The target is the replication protein A 70 kDa DNA-binding subunit B/D first OB fold domain-containing protein of Microthlaspi erraticum.

Target sequence: MATISKISELTPHRNDWTIRVMVLKKWSEMVDGGGDILRFLLVDDYGGKIPAIVGPGTNLYAHFDDVMHENKWKIITGFNVEFSPPGFRFAVNEQTIILTGETDLHNGYGVFRDHYMTSRDTMMS

Starting minibinder, 69 residues: MSFEEFARRLLAFLRRNSEEFARRFEEVLRRGYREGPAALHVYYLYFMVEVRKKDPGLKDKILREFFGQ

The predicted pose of the binder on its target:
């Protein structure tokens, strides 16, 4: 079972992170010559926020557009984290998540609450 | 420091450590400057993902040299 990390713990040294986040904002940004870039602003239960982009790959835009929606909680496993370079720093976080074809998503509602509440319920049942 | 100074220093570092990634970073800069700041940022991030994937040792050196990691 993968350990769920806080956004504040993310570093670019690993790409096997698991986080539980809500999609706070979702938008598309048109870039000349590059097509549309799908972006998210993610938040965790500890108030950490981090921007995310969909990385390059066949059908990745359509995939993440279909499964990530504002105000919905997700468990996200397997993604890259990168520092933004000087001149491109976001006020909310100096790092950006890059979602890839190797990224897995799961419903985030039951996991956090169920683990906390189910631990008590399982012991009682 | 400005992005231009950072990019100059990173390119020089890459030339000393990996000619292949130096050439790829030159292309990132060329495309990004042509297509605008949003594109440049995205192409930079994609470049760093590829460095991690293909040469994790180089990625660790970049993090130490430029990001204090």
């Amino acid at each position: 079972m993968a350990t769920i990390s806080k956004i504040s713990e993310l570093t670019p040294h690993r790409n096997d992170w698991t986080i539980r986040v809500m999609v706070l904002k979702k938008w598309s940004e048109m870039v000349d010559g590059g097509g549309d870039i799908l972006r998210f602003l993610l938040v965790d239960d500890y108030g950490g926020k981090i921007p995310a982009i969909v990385g390059p790959g066949t059908n990745l835009y359509a995939h993440f557009d279909d499964v990530m929606h504002e105000n919905k909680w997700k468990i996200i496993t397997g993604f890259n984290v990168e520092f933004s370079p000087p001149g491109f720093r976001f006020a909310v976080n100096e790092q950006t998540i890059i979602l890839t074809g190797e990224t897995d998503l799961h419903n985030g509602y039951g996991v956090f609450r169920d683990h906390y509440m189910t631990s008590r319920d399982t012991m009682m049942s | 420091m400005s992005f231009e100074e950072f990019a100059r220093r990173l390119l020089a570092f890459l030339r000393r450590n990996s000619e292949e990634f130096a050439r790829r970073f030159e292309e990132v800069l060329r495309r990004g400057y042509r297509e605008g700041p949003a594109a440049l940022h995205v192409y930079y991030l994609y470049f760093m993902v590829e460095v991690r994937k293909k040469d994790p040792g180089l990625k660790d050196k970049i993090l130490r040299e430029f990001f204090g990691q």

Binder helix 3 lies across target strands bearing Ile37, Ile53, Glu82 and Ile98. Helix 1 meets the target loop containing Pro85, Pro86 and Phe88, while helix 4 reaches target Pro12, His13 and Phe83. All structures and binding effects are computed, not measured. Each step changes the reference, the best binder so far.

## Step 1

A38L+Y44R+L63V replaces Ala38, which grazes target Glu29, Val31 and Arg39; Tyr44, on target Pro85; and Leu63, against target Pro12, His13 and Phe83. The model returns greatly impaired binding. Leu38 packs more closely, but Arg44 trades Pro85 for a hydrogen bond to the Phe83 backbone, and Val63 misses Phe83. Lost nonpolar packing may be responsible.

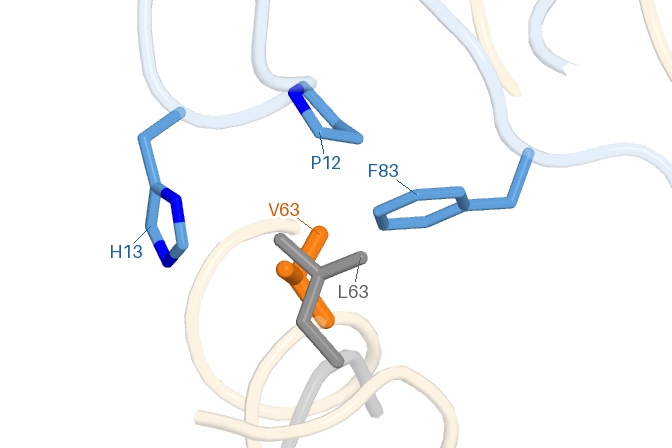
L63V beside target Pro12, His13 and Phe83, with the old side chain gray, the new one orange and target residues blue. Here and below, any dashes link polar atoms that lie close in one sampled model; some don't hold up in repeat predictions, and the text doesn't count them.

## Step 2

M1R alters the first residue, which rests on target Pro86. The predicted consequence for complex formation is negligible. Arg1 only brushes the proline, suggesting that this terminal contact matters little.

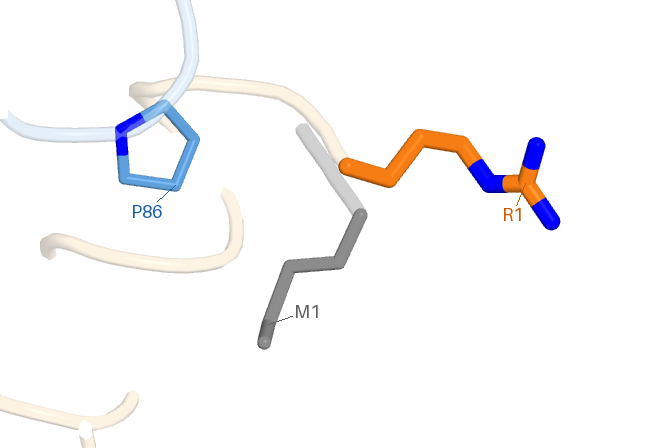
M1R near target Pro86.

## Step 3

L45T changes a helix 3 leucine lying on target Ile53, Glu82 and Thr96. According to the prediction, the variant binds worse than the reference. Thr45 exchanges Thr96 for Ile98, and binder His41 loses its hydrogen bond to target Ser84. A small, polar side chain probably fills this largely hydrophobic patch less well.

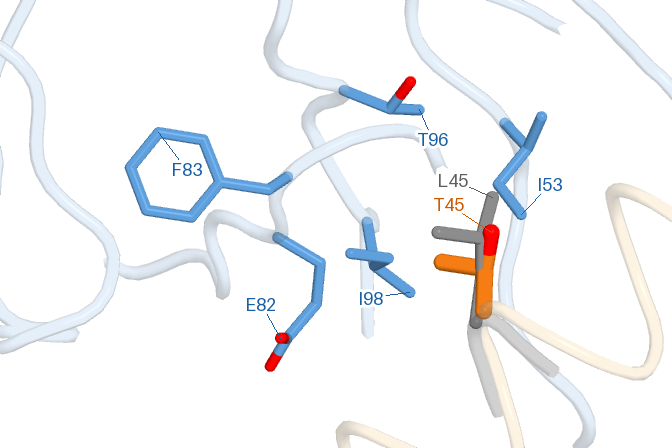
L45T among target Ile53, Glu82, Thr96 and Ile98.

## Step 4

In E35K+V49I+F67Q, the original residues touch target Asp32, Asn80 and Ile98, and Phe83, respectively. Modelled binding is greatly impaired. Lys35 hardly reaches Asp32, Ile49 loses Asn80, and Gln67 stays on Phe83. Crowding at position 49 or a polar group against the target's ring could contribute.

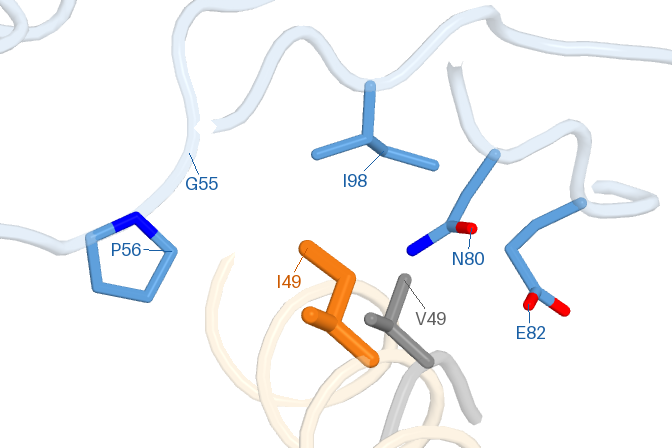
V49I with target Asn80, Glu82 and Ile98.

## Step 5

R52A+L63A+F67Y affects Arg52, hydrogen-bonded to the target His13 backbone, and Leu63 and Phe67, both on target Phe83. The computed effect on complex formation is a loss. Tyr67 retains Phe83, but the alanines make almost no contact, plausibly leaving the target's Pro12–His13 loop unsupported.

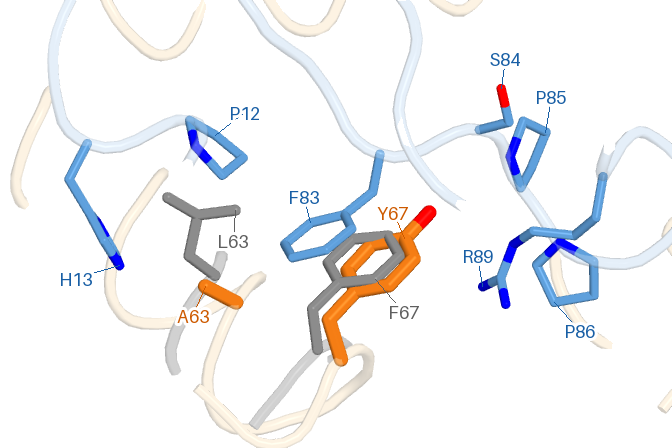
F67Y and L63A near target Pro12, His13 and Phe83.

## Step 6

F6E+E35A+A39E replaces Phe6, on target Pro85 and Pro86; Glu35, on target Asp32; and Ala39, just touching target Val31. The variant is predicted to bind much like the reference. Glu6 gives up Pro85 but forms a salt bridge with target Arg89, while Glu39 hydrogen-bonds to the Asp32 backbone, which Ala35 still borders. These polar gains may offset the lost packing.

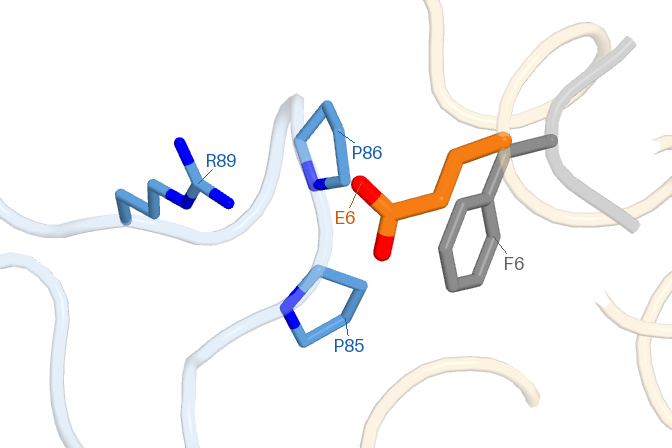
F6E with target Pro85, Pro86 and Arg89.

## Step 7

L40V shortens a side chain resting on target Phe88. The model leaves binding essentially unaltered. Valine still reaches the ring, which apparently suffices.

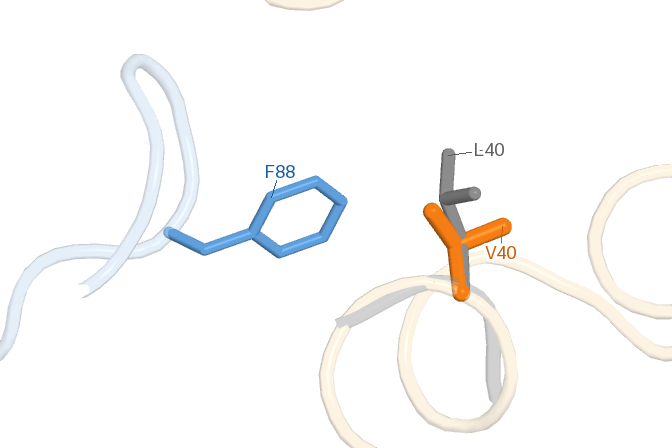
L40V beside target Phe88.

## Step 8

F6S+Y44W+L63I changes two residues on target Pro85 and the leucine spanning target Pro12, His13 and Phe83. The predicted result is a large loss. Trp44 contacts Pro85, Pro86 and the Phe83 backbone, but Ser6 keeps only Pro86 and Ile63 only His13. Binder Arg52 also loses its backbone hydrogen bond, so disruption around His13 is one possible cause.

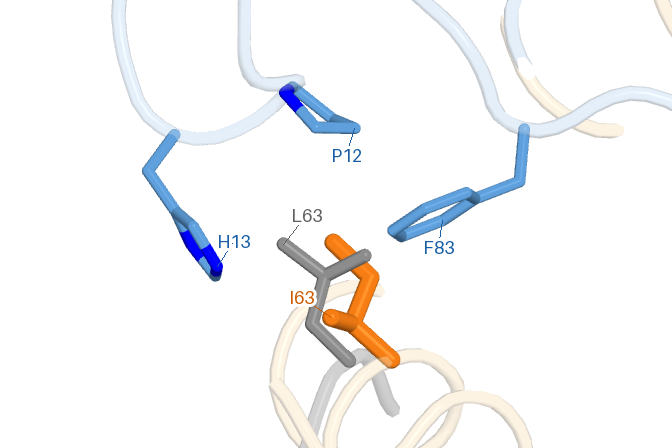
L63I with target Pro12, His13 and Phe83.

## Step 9

P37F+R52E+L63A replaces Pro37, which skims target Phe88, and both residues contacting target His13. Predicted binding falls far below the reference. Phe37 packs against Phe88, but Glu52 and Ala63 have no stable partner. Besides releasing the loop, Glu52 may be repelled by nearby target Glu82.

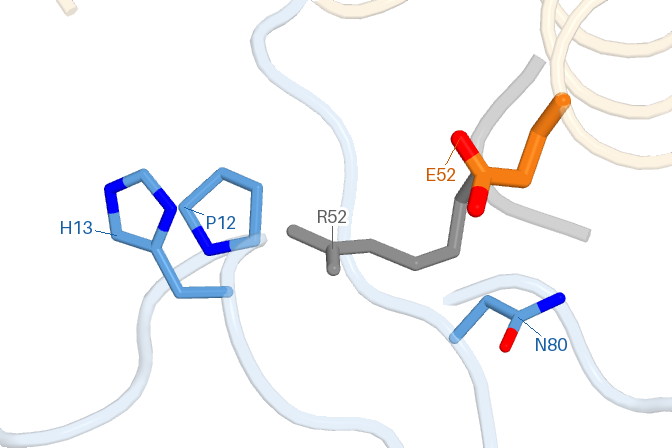
R52E near target Pro12, His13 and Asn80.

## Step 10

L10M+Y46L+E50D includes two residues without lasting target contacts. The third, Tyr46, lies on target Ile53, Gly55 and Pro56 and hydrogen-bonds to the Val54 backbone. The model returns improved binding, and this variant becomes the reference.

Leu46 touches only Pro56, while Met10 and Asp50 remain off the interface. Elsewhere, binder Val42 gains target Ile53, Leu45 exchanges target Glu82 for Ile98, and the Ala38 backbone hydrogen-bonds to target Arg39. The smaller residue 46 may let helix 3 settle better, although no change is isolated.

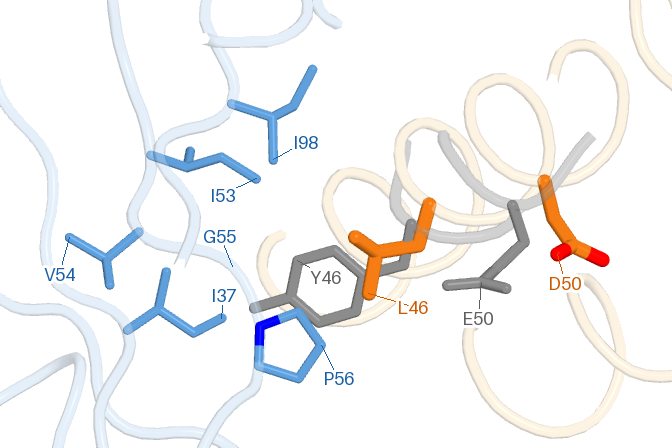
Y46L and E50D with target Ile53, Val54, Gly55 and Pro56.

## Step 11

H41D+R52S+F67L replaces His41, which contacts target Ser84 and Phe88; Arg52, now bonded to the target Pro12 and His13 backbones; and Phe67, on target Phe83. The computed effect is a loss. Asp41 forms salt bridges with target Arg39 and Arg89, Ser52 hydrogen-bonds to target Glu82, and Leu67 keeps Phe83. The new pairings apparently fail to compensate for those surrendered.

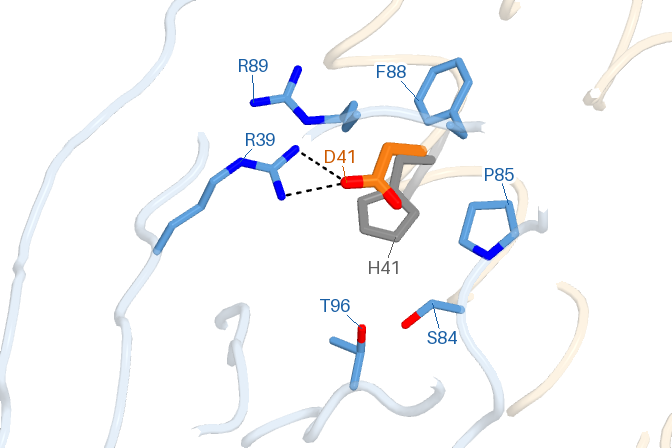
H41D with target Arg39, Ser84, Phe88 and Arg89.

## Step 12

F6M+L46R+L63F alters Phe6, on target Pro85 and Pro86; Leu46, on target Pro56; and Leu63, on target Pro12 and Phe83. The variant is predicted to bind far worse than the reference. Met6 loses Pro85, Arg46 bonds to the target Val54 backbone, and Phe63 adds His13. Binder Leu45 leaves target Ile98, so the bulkier residues may unseat helix 3.

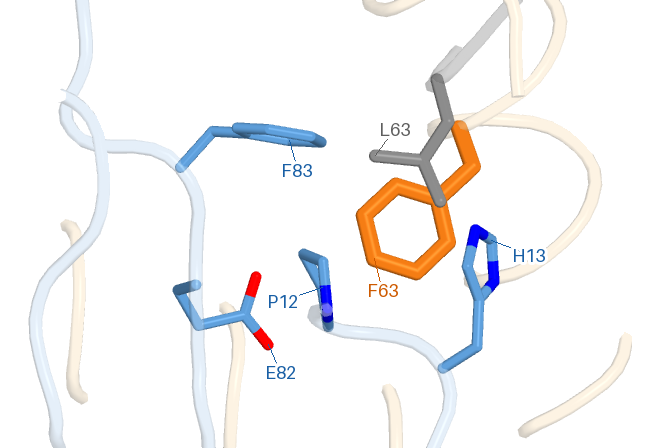
L63F with target Pro12, His13 and Phe83.

## Step 13

E35K reverses a charge that now only grazes target Val31 and Asp32. Modelled binding is essentially unaltered. Lys35 packs against Val31 and bonds to the Asp32 backbone, probably too peripherally to matter. This suggests that step 4's loss arose from its other changes.

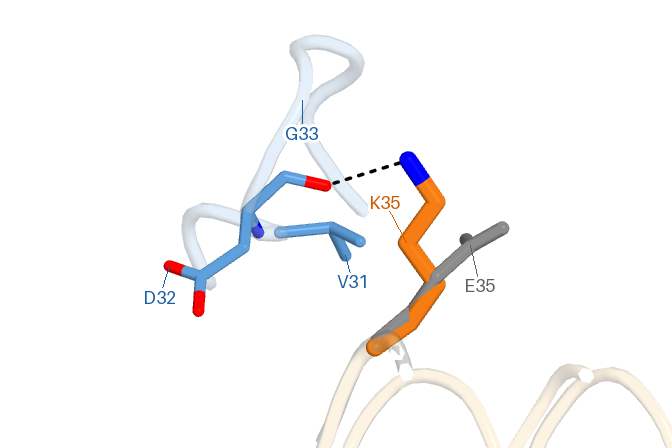
E35K beside target Val31 and Asp32.

## Step 14

L40Q+R52W+F67E replaces the residues on target Phe88, the Pro12–His13 backbone and Phe83, respectively. The prediction for complex formation is a loss. Gln40 and Glu67 keep their aromatic partners, while Trp52 lies along target His13, Arg14 and Asn15 without arginine's hydrogen bonds. Those missing bonds, or charge against Phe83, could explain the result.

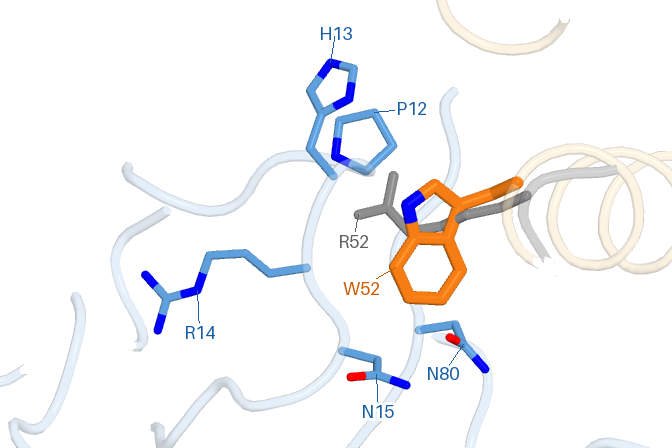
R52W with target Pro12, His13, Arg14 and Asn15.

## Step 15

M48A trims a methionine lying against target Glu82. According to the prediction, the variant binds about as well as the reference. Alanine retains the contact, so the longer side chain seems dispensable.

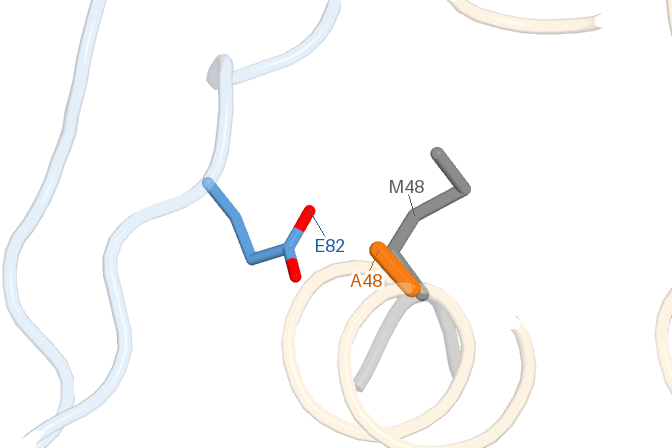
M48A beside target Glu82.

## Step 16

F3R+E35N+P37A changes Phe3, on target Pro85 and Phe88, and two residues with only marginal contacts. The model returns impaired binding. Asn35 touches target Asp32 and Ala37 remains marginal, while Arg3 loses Pro85. Since position 35 tolerates other residues, losing the ring at position 3 is a plausible cause.

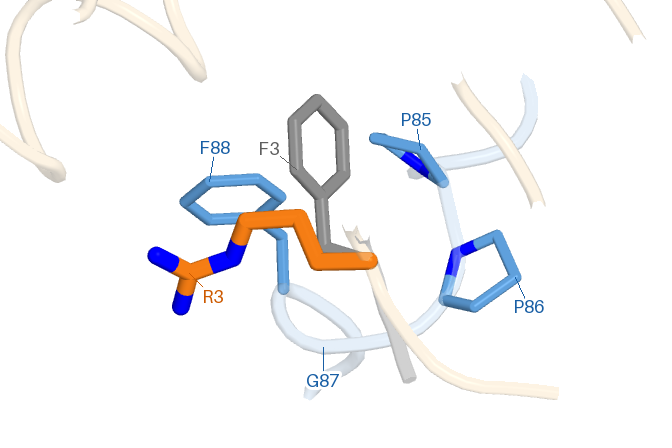
F3R with target Pro85 and Phe88.

## Step 17

K59A removes a helix 4 lysine that forms a salt bridge with target Glu82. The predicted consequence is a gain, making this variant the reference.

Ala59 has no lasting target contact. Binder Arg52 takes over the Glu82 salt bridge and packs on target Pro12, giving up its His13 backbone bond, while binder Asp60 hydrogen-bonds to His13. The lysine may have been competing with a better-placed partner for Glu82.

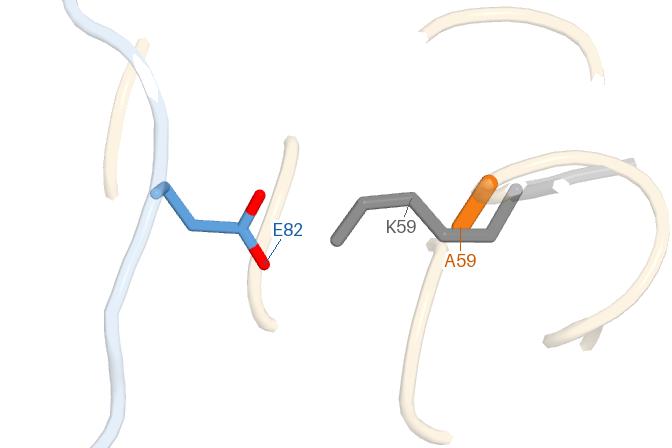
K59A near target Glu82.

## Step 18

L40W enlarges the residue on target Phe88. Predicted binding stays level with the reference. Trp40 reaches target Pro85, Gly87 and the Pro86 backbone, but binder Phe3 loses Pro85 and Phe88. One aromatic residue seems simply to displace another.

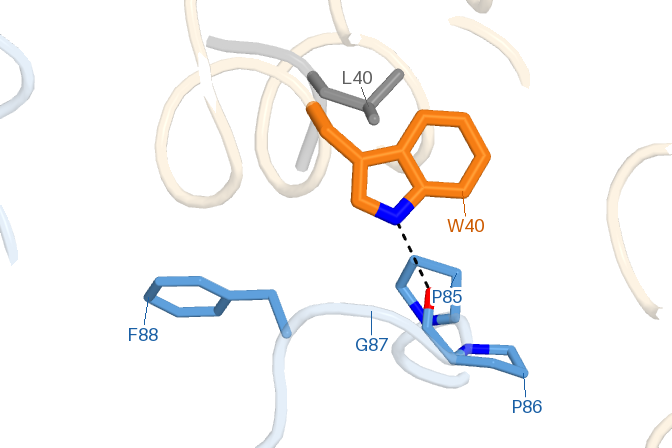
L40W with target Pro85, Pro86, Gly87 and Phe88.

## Step 19

F67M replaces a ring now touching target Phe83, Pro85 and Arg89. The model shows essentially unaltered binding. Met67 keeps only Phe83, suggesting that nonpolar contact there is sufficient.

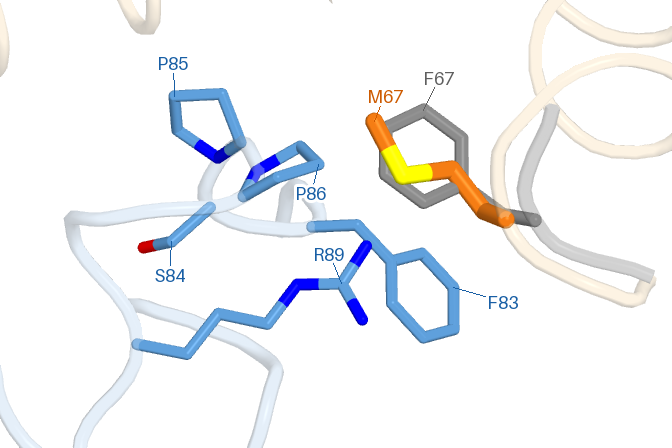
F67M with target Phe83, Pro85 and Arg89.

## Final design and target preferences

The best design comes from step 17 and carries L10M+Y46L+E50D+K59A. It is predicted to bind far better than the start, with a confidently modelled interface.

Final sequence: MSFEEFARRMLAFLRRNSEEFARRFEEVLRRGYREGPAALHVYYLLFMVDVRKKDPGLADKILREFFGQ

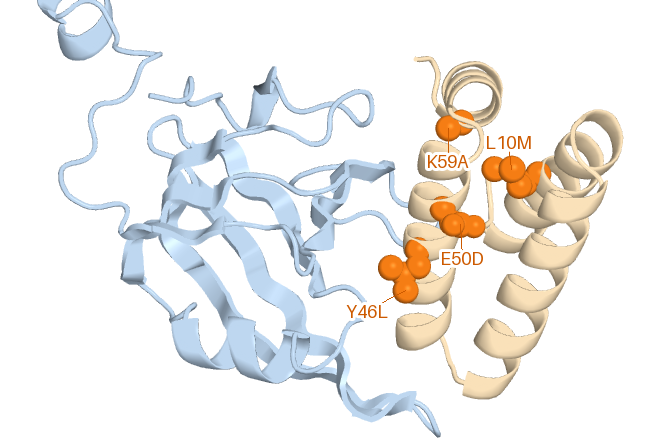
The final complex, with the target pale blue, the binder pale orange and side chains differing from the start as orange spheres.

The predictions favor a nonpolar helix 3 face, with Val42, Leu45 and Val49 covering target Ile37, Ile53 and Ile98, and Leu46 on target Pro56. Threonine at position 45 is disfavored. Binder Phe3 and Tyr44 supply rings against target Pro85, His41 hydrogen-bonds to target Arg39 and Ser84, and position 67 accepts phenylalanine or methionine against target Phe83.

Near target Pro12, the predictions favor keeping Arg52 and Leu63. Every variant replacing either fares worse, although always alongside other changes. Alanine is preferred to lysine at position 59, apparently freeing target Glu82 for Arg52.

Positions 1, 35, 40 and 48 tolerate the single changes tried. Extra bulk at positions 44, 46 and 63 appears only in variants with much weaker predicted binding, and added salt bridges offer no assured benefit when they displace existing contacts.